Engineer: The target is a DUF6916 domain-containing protein from Chloroflexota: MLDKMTKDSFEPYVNQIFNLDLDGQGLVPLQLTSVVSHPAYSGYQRAAPEGATLRQEGFTLTFRGPTRPALPQRMYNLAHESIGKLDMIFLVPVGEDGHGRIYEAVFN

The starting antibody Fv, numbered sequentially along its heavy (HC) and light (LC) chains, is: VH: EVQLVQSGAEVKKPGESLKISCKGSGYTITKSLIGWVRQMPGKGLEWMGIILPAVNVIRYSPSFQGQVTISADKSISTAYLQWSSLKASDTAMYYCARSKSPDPILRFWGQGTLVTVSS VL: DIQMTQSPSSLSASVGDRVTITCRASQSVDDELNWYQQKPGKAPKLLIYAADNLESGVPSRFSGSGSGTDFTLTISSLQPEDFATYYCQQDFQLPETFGQGTKVEVK

Folding the sequences together gives this model.
Amino acid sequence: MLDKMTKDSFEPYVNQIFNLDLDGQGLVPLQLTSVVSHPAYSGYQRAAPEGATLRQEGFTLTFRGPTRPALPQRMYNLAHESIGKLDMIFLVPVGEDGHGRIYEAVFN
Amino acid sequence: EVQLVQSGAEVKKPGESLKISCKGSGYTITKSLIGWVRQMPGKGLEWMGIILPAVNVIRYSPSFQGQVTISADKSISTAYLQWSSLKASDTAMYYCARSKSPDPILRFWGQGTLVTVSS
Amino acid sequence: DIQMTQSPSSLSASVGDRVTITCRASQSVDDELNWYQQKPGKAPKLLIYAADNLESGVPSRFSGSGSGTDFTLTISSLQPEDFATYYCQQDFQLPETFGQGTKVEVK
Repeated sequence: MLDKMTKDSFEPYVNQIFNLDLDGQGLVPLQLTSVVSHPAYSGYQRAAPEGATLRQEGFTLTFRGPTRPALPQRMYNLAHESIGKLDMIFLVPVGEDGHGRIYEAVFN
Repeated sequence: EVQLVQSGAEVKKPGESLKISCKGSGYTITKSLIGWVRQMPGKGLEWMGIILPAVNVIRYSPSFQGQVTISADKSISTAYLQWSSLKASDTAMYYCARSKSPDPILRFWGQGTLVTVSS
Repeated sequence: DIQMTQSPSSLSASVGDRVTITCRASQSVDDELNWYQQKPGKAPKLLIYAADNLESGVPSRFSGSGSGTDFTLTISSLQPEDFATYYCQQDFQLPETFGQGTKVEVK
């Protein structure tokens, strides 16, 4: 499911909360702040591309989470009321400000 | 048991292309973070990038972005590292390594593939 | 990018010695610091993960400590098989980075 999603799968939900399950210890609210498409070099080949991969649109999700806890770089399970469960989301910390911590999930 | 088996040593000339492989057991590569690490002769370890085949994620070190291509074929549990045009400075040992979900810690390492690029 | 600096670059030691290797990060990596051992011609082997957790199958003479920017790998009583090069590595954020290595040689 997740590998078939696109920017359009997430864009309607910008500024909404995605809940991260912290190992069954509770939920950490992450606000989706942006969805940005970019050209991707797909790493997945089935049958044939000689030296070239099938081009597909990649996208980056940016989240803002609370100052605490600080989420380490990991694969996480997120959920959204409308989208449902999102397993194996690789979140990378990319910064913080006085209002929260910023994370990226990049999809190629 | 997890085992990563890399393709054999390569001797190439500048300008040639190359694709080296890292094969894992069954679903291991499809549910793992696979990293590539370079070690130039007599030098330390350099992180090149990662791929998470299950969720279509590829991230490169800035030093290697545009210099190599990381890819995978889930149907045969194989990750790849490739160059379109090799340089003598690409001479190095190349390791693949994999994590165990959910952490990104590179726990299991392939045996390495020695790539030699010389005129 | 987070730079990892190891000290010393090399050291000579005898079997039975206590060996201490340090690693400094250019900014905090919390506890997300790993230690690897590499012998000539071999792949790196994970020893310590998340600063102070001993990897399964690694002898208890190896230990890690530290958090934030300053980390230490300790070998309490050096054994003949411990002569190798040791690397620290942060996986706190991308790009992940290795220290330059510390070679532990026989005296």

Analyst: Every structure and binding outcome here comes from computational prediction, not measurement.

Engineer: Is HC V55->Y + LC F92->W predicted to bind more tightly than the starting design?

Analyst: Yes, it is, and it becomes the current lead. In CDR-H2, valine reaches only the target's L2. Tyrosine also covers D3 and M88 and hydrogen-bonds to the backbone of D87, while its own backbone bonds to the target's R55. In CDR-L3, phenylalanine merely grazes the target, whereas tryptophan lies against A70, L71, P72 and P93 and forms a backbone hydrogen bond with Q73. Both larger rings plausibly fill unused surface, but this step cannot divide the credit.

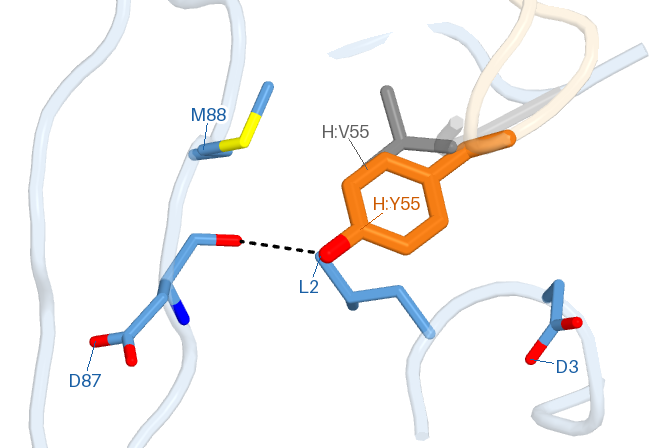
HC V55->Y, with the old side chain gray, the new one orange, and the target's L2, D3, D87 and M88 blue. Only one of the repeated predictions is pictured each time, with dashes for its possible hydrogen bonds; the text counts only contacts that most of the models share.

Engineer: Does HC P104->H strengthen or weaken the predicted association?

Analyst: It weakens it greatly, so the lead stays. This CDR-H3 proline rests against the target's Q73. With histidine, the complex cannot be placed reliably, leaving no new contacts to read. Proline may hold the loop in a shape that a larger, less constrained residue disturbs.

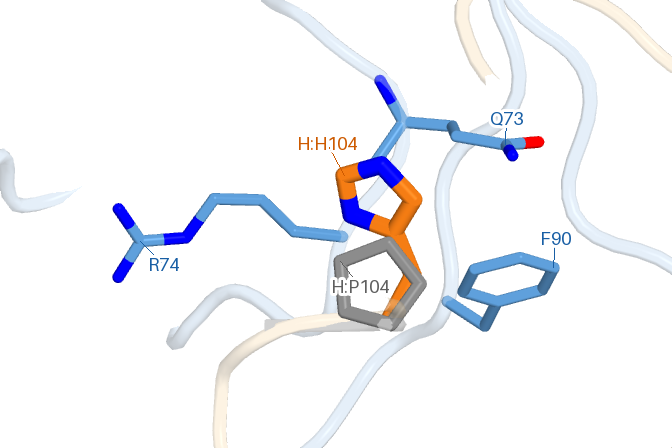
HC P104->H, with the target's Q73, R74 and F90.

Engineer: Is LC D91->E better, worse or the same as the current lead?

Analyst: Worse for predicted binding, and it is dropped. Either residue bonds to the target's Q73 through its CDR-L3 backbone, but HC P102 loses its side-chain contact with the target's R74 and M75. The longer acid may unsettle the neighbouring CDR-H3.

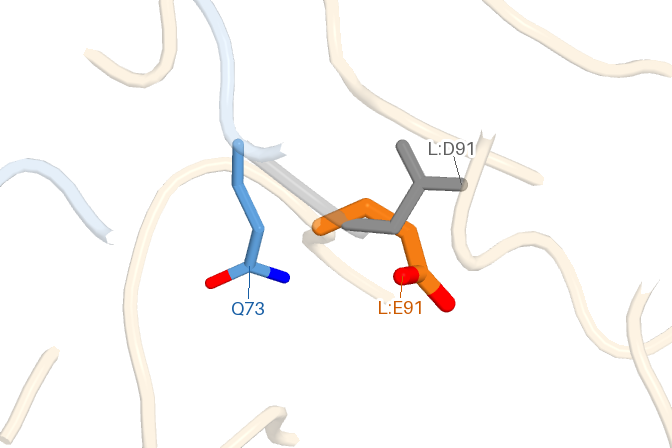
LC D91->E, with the target's Q73.

Engineer: Would I regret ordering HC L52->F + HC A54->Y + HC D103->N?

Analyst: Not really; predicted binding is about unchanged, and the lead stays. In CDR-H2, phenylalanine keeps leucine's contact with the target's M75 and adds M88, which the new tyrosine also reaches. In CDR-H3, asparagine hydrogen-bonds to the target's R74, which aspartate only brushes. Farther off, HC S84 loses the target's Y44. The added contacts bring no net benefit.

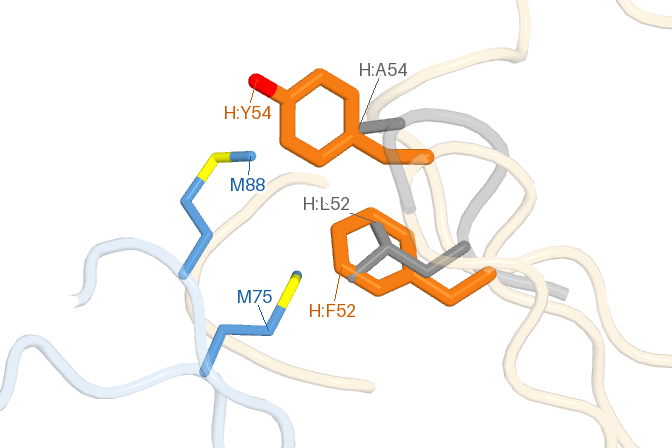
HC L52->F + HC A54->Y, with the target's M75 and M88.

Engineer: Does HC L33->V + HC P102->Y + HC D103->E bind more tightly than the current lead?

Analyst: No; predicted binding is far weaker, with no dependable bound arrangement, and none of it is kept. In the lead, L33 of CDR-H1 touches the target's M75 and F90, while HC P102 lies against R74 and M75 and pairs its backbone with M75. HC D103 contributes little contact. Shortening the leucine or putting a bulky ring in proline's place could spoil this hydrophobic fit, but no mutation can be singled out.

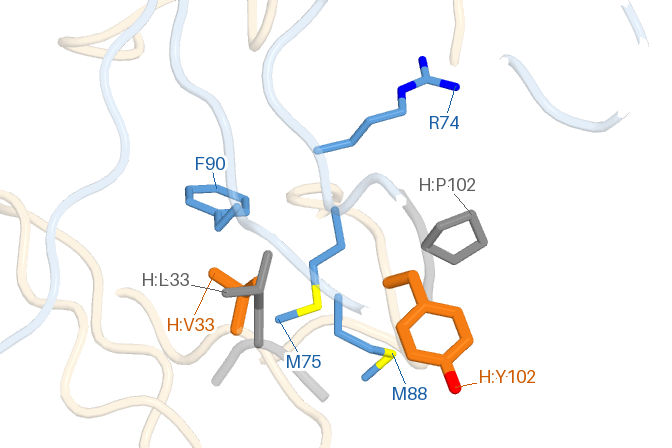
HC P102->Y + HC L33->V, with the target's R74, M75, M88 and F90.

Engineer: Does HC R59->K weaken or strengthen the association?

Analyst: It weakens it sharply in the prediction, so arginine stays. This CDR-H2 residue forms a salt bridge with the target's E104 and touches V106. Lysine keeps the V106 contact but loses the bridge. Positive charge alone seems insufficient; arginine's longer reach and broad guanidinium group probably matter.

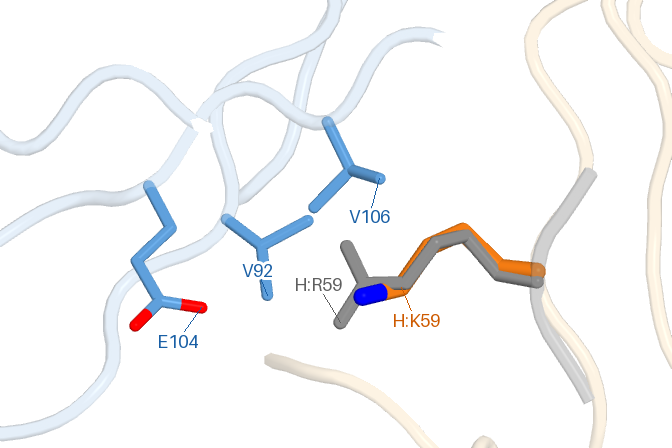
HC R59->K, with the target's V92, E104 and V106.

Engineer: How does HC I58->F + HC R59->M + HC D103->F compare: better, worse or the same?

Analyst: Predicted binding is worse, and the lead is unchanged. HC F58 keeps isoleucine's backbone bond to the target's N108 and adds side-chain contact with R46 and N108, while HC F103 settles against R74. Methionine touches the target's F90 but gives up E104 and V106. Given the lysine result, the missing salt bridge is the likeliest cost.

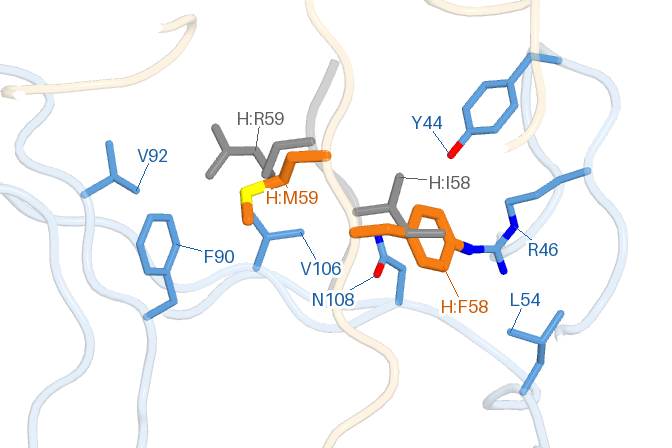
HC I58->F + HC R59->M, with target residues including R46, F90, V106 and N108.

Engineer: Is HC Y55->F something I'd regret ordering?

Analyst: Probably; predicted binding gets worse, so tyrosine stays. Phenylalanine still covers the target's L2, D3 and M88, keeps the backbone bond to its R55 and even adds F107. Without the hydroxyl, though, it cannot bond to the backbone of D87. That suggests this site rewards a polar tip on the ring.

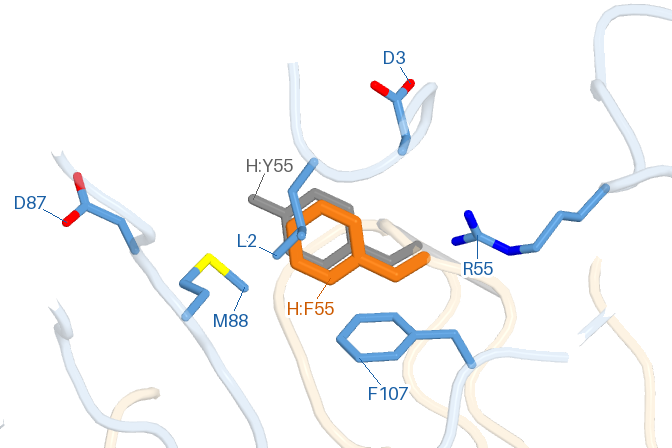
HC Y55->F, with target residues including L2, D3, D87, M88 and F107.

Engineer: Does LC D91->S bind more tightly than the current lead?

Analyst: Yes, it is predicted to, and it becomes the current lead. The backbone bond to the target's Q73 persists, and HC P104 gains contact with F90. Aspartate, glutamate and serine all make that bond, so it cannot explain their order. A small, neutral side chain may let CDR-H3 sit better against the target.

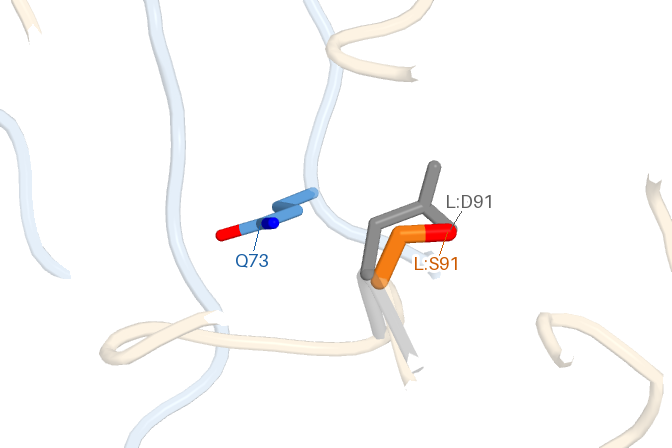
LC D91->S, with the target's Q73.

Engineer: Does LC Q93->E strengthen or weaken the association?

Analyst: Neither, according to the prediction, so glutamine stays. Both residues lean on the target's P93 from CDR-L3, and HC V57 picks up the target's F107. The two side chains have nearly the same shape, and the added charge finds no salt-bridge partner.

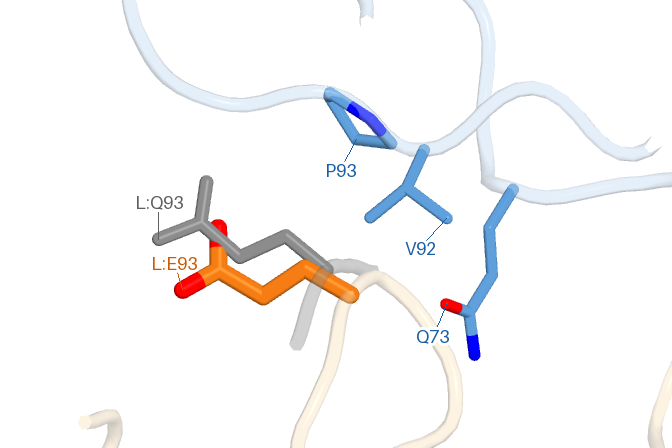
LC Q93->E, with the target's Q73, V92 and P93.

Engineer: Is HC R59->T + LC E96->R better, worse or the same?

Analyst: Far worse in predicted binding, with no trustworthy placement on the target, so both are discarded. Threonine cannot make arginine's salt bridge to the target's E104. In CDR-L3, a long positive side chain replaces the acid that hydrogen-bonds to the target's Q73. Losing the bridge could be enough, so the cost of the charge reversal is unknown.

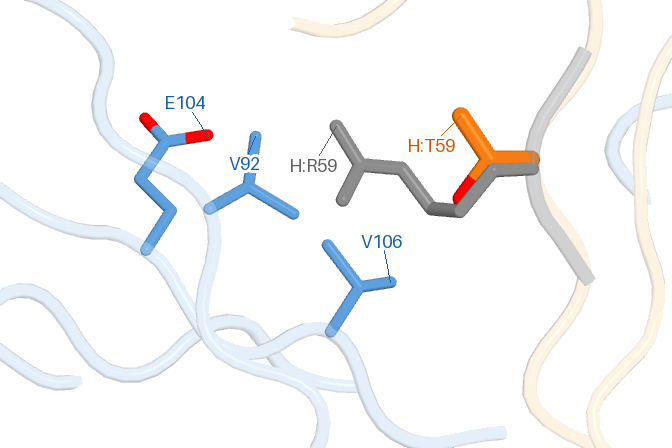
HC R59->T, with the target's V92, E104 and V106.

Engineer: Would I regret HC Y55->H + HC S101->R + HC P102->L?

Analyst: Probably; predicted binding falls, and the lead holds. Histidine keeps the target's L2 and M88 and bonds to the backbone of D87, but loses D3. In CDR-H3, arginine only skims the target's M75, as serine does. Leucine preserves proline's contact and backbone bond with M75 but loses R74. The binder also shifts on the target. The smaller ring or the loss of proline's rigidity could be responsible.

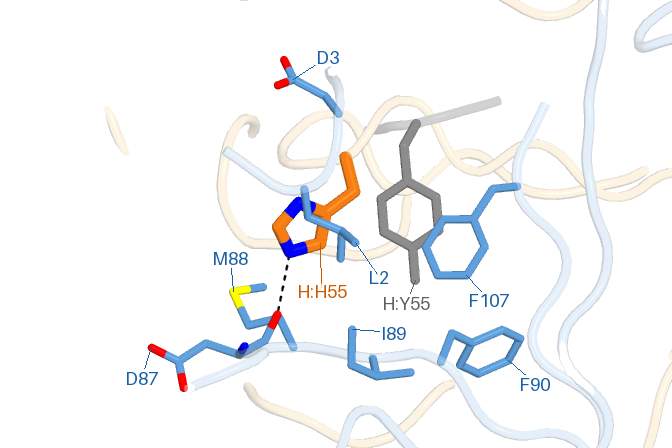
HC Y55->H, with target residues including L2, D3, D87 and M88.

Engineer: Does HC V57->S + LC L94->P + LC E96->D bind more tightly than the current lead?

Analyst: Yes, the prediction is tighter binding, making this the current lead. In CDR-H2, serine hydrogen-bonds to the backbone of the target's V106, which valine hardly reaches. In CDR-L3, proline keeps leucine's contacts with the target's Q73 and V92, but gives up F90 and the backbone bond to Q73. Aspartate retains glutamate's hydrogen bond to Q73. HC R59 also loses V106, and HC P104 loses F90. The contacts don't readily explain the gain; proline and the shorter acid may make CDR-L3 less flexible.

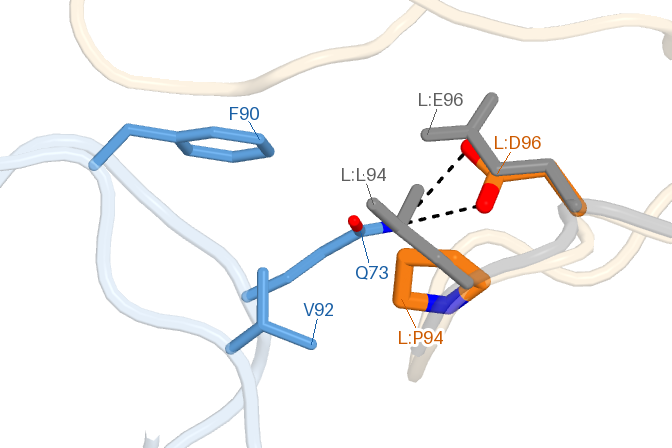
LC L94->P + LC E96->D, with the target's Q73, F90 and V92.

Engineer: Does HC S57->A weaken or strengthen the association?

Analyst: Neither; predicted binding is about the same, and serine stays. Alanine loses the bond to the target's V106 backbone, while HC Y55 gains the target's I89 and HC T69 gains Q45. Serine's bond appears dispensable, so it probably does not account for the previous gain.

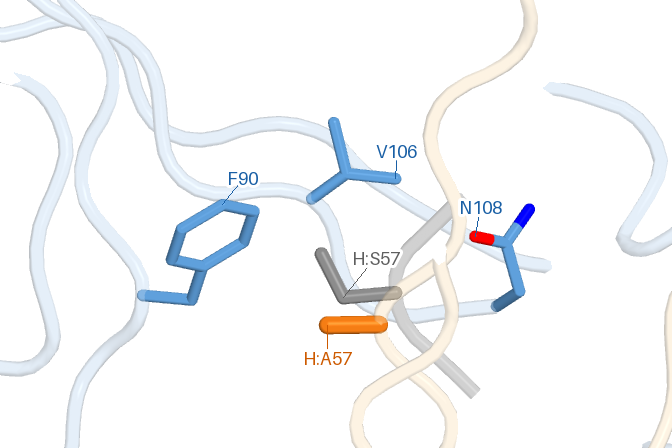
HC S57->A, with the target's F90, V106 and N108.

Engineer: Is HC Y55->F + HC S57->G better, worse or the same as the current lead?

Analyst: Worse for predicted binding, so neither is kept. In this lead, tyrosine's hydroxyl bonds to the target's backbone at M88 and F90. Phenylalanine loses that and the F107 contact, although it touches M88 and gains a backbone bond to the target's R55. Glycine loses serine's bond to V106. Since phenylalanine alone hurts earlier and alanine is tolerated, the tyrosine hydroxyl is the likelier loss, though glycine's flexibility may contribute.

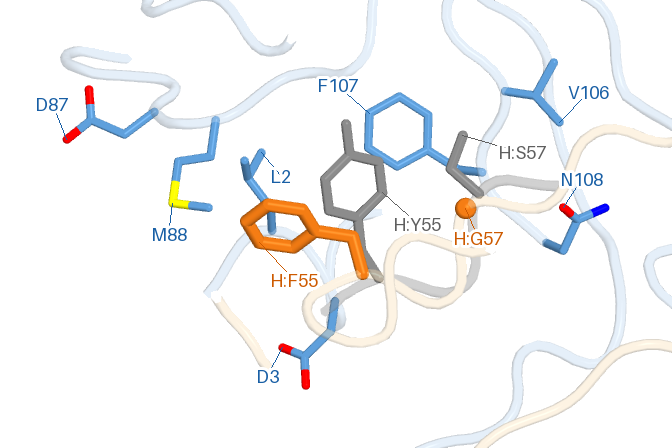
HC Y55->F + HC S57->G, with target residues including L2, D3, M88, V106 and F107.

Engineer: Which design is best overall?

Analyst: The one carrying HC V55->Y + HC V57->S + LC D91->S + LC F92->W + LC L94->P + LC E96->D. It is predicted to bind far better than the start, with a confidently modelled interface: VH: EVQLVQSGAEVKKPGESLKISCKGSGYTITKSLIGWVRQMPGKGLEWMGIILPAYNSIRYSPSFQGQVTISADKSISTAYLQWSSLKASDTAMYYCARSKSPDPILRFWGQGTLVTVSS VL: DIQMTQSPSSLSASVGDRVTITCRASQSVDDELNWYQQKPGKAPKLLIYAADNLESGVPSRFSGSGSGTDFTLTISSLQPEDFATYYCQQSWQPPDTFGQGTKVEVK

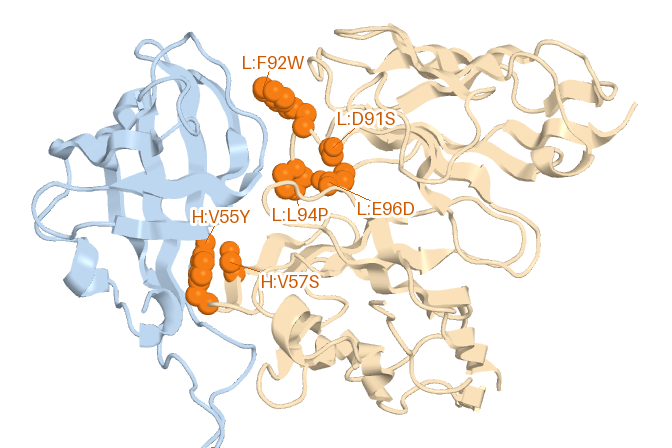
The whole final complex, with the target pale blue, the binder pale orange, and side chains that differ from the start as orange spheres.

Engineer: What does this target want from a binder?

Analyst: The predictions favor arginine at HC 59 to pair with the target's E104, and tyrosine at HC 55, its ring against L2 and D3 and its hydroxyl on the target's backbone. Hydrophobic HC L33, I50 and L52 cover the target's M75 and F90, while prolines at HC 102 and 104 meet the stretch from Q73 to M75.

Around the target's A70 to Q73 loop, they favor a small neutral residue at LC 91, with tryptophan at LC 92, proline at LC 94 and aspartate at LC 96, though those three are supported only in combinations. HC 57 accepts serine or alanine, and LC 93 glutamine or glutamate.

They argue against replacing HC R59, even with lysine, removing the hydroxyl of HC Y55, exchanging the CDR-H3 prolines, or lengthening the acid at LC 91. Extra aromatic bulk is no guarantee of better predicted binding, especially when it comes with the loss of a well-placed polar interaction.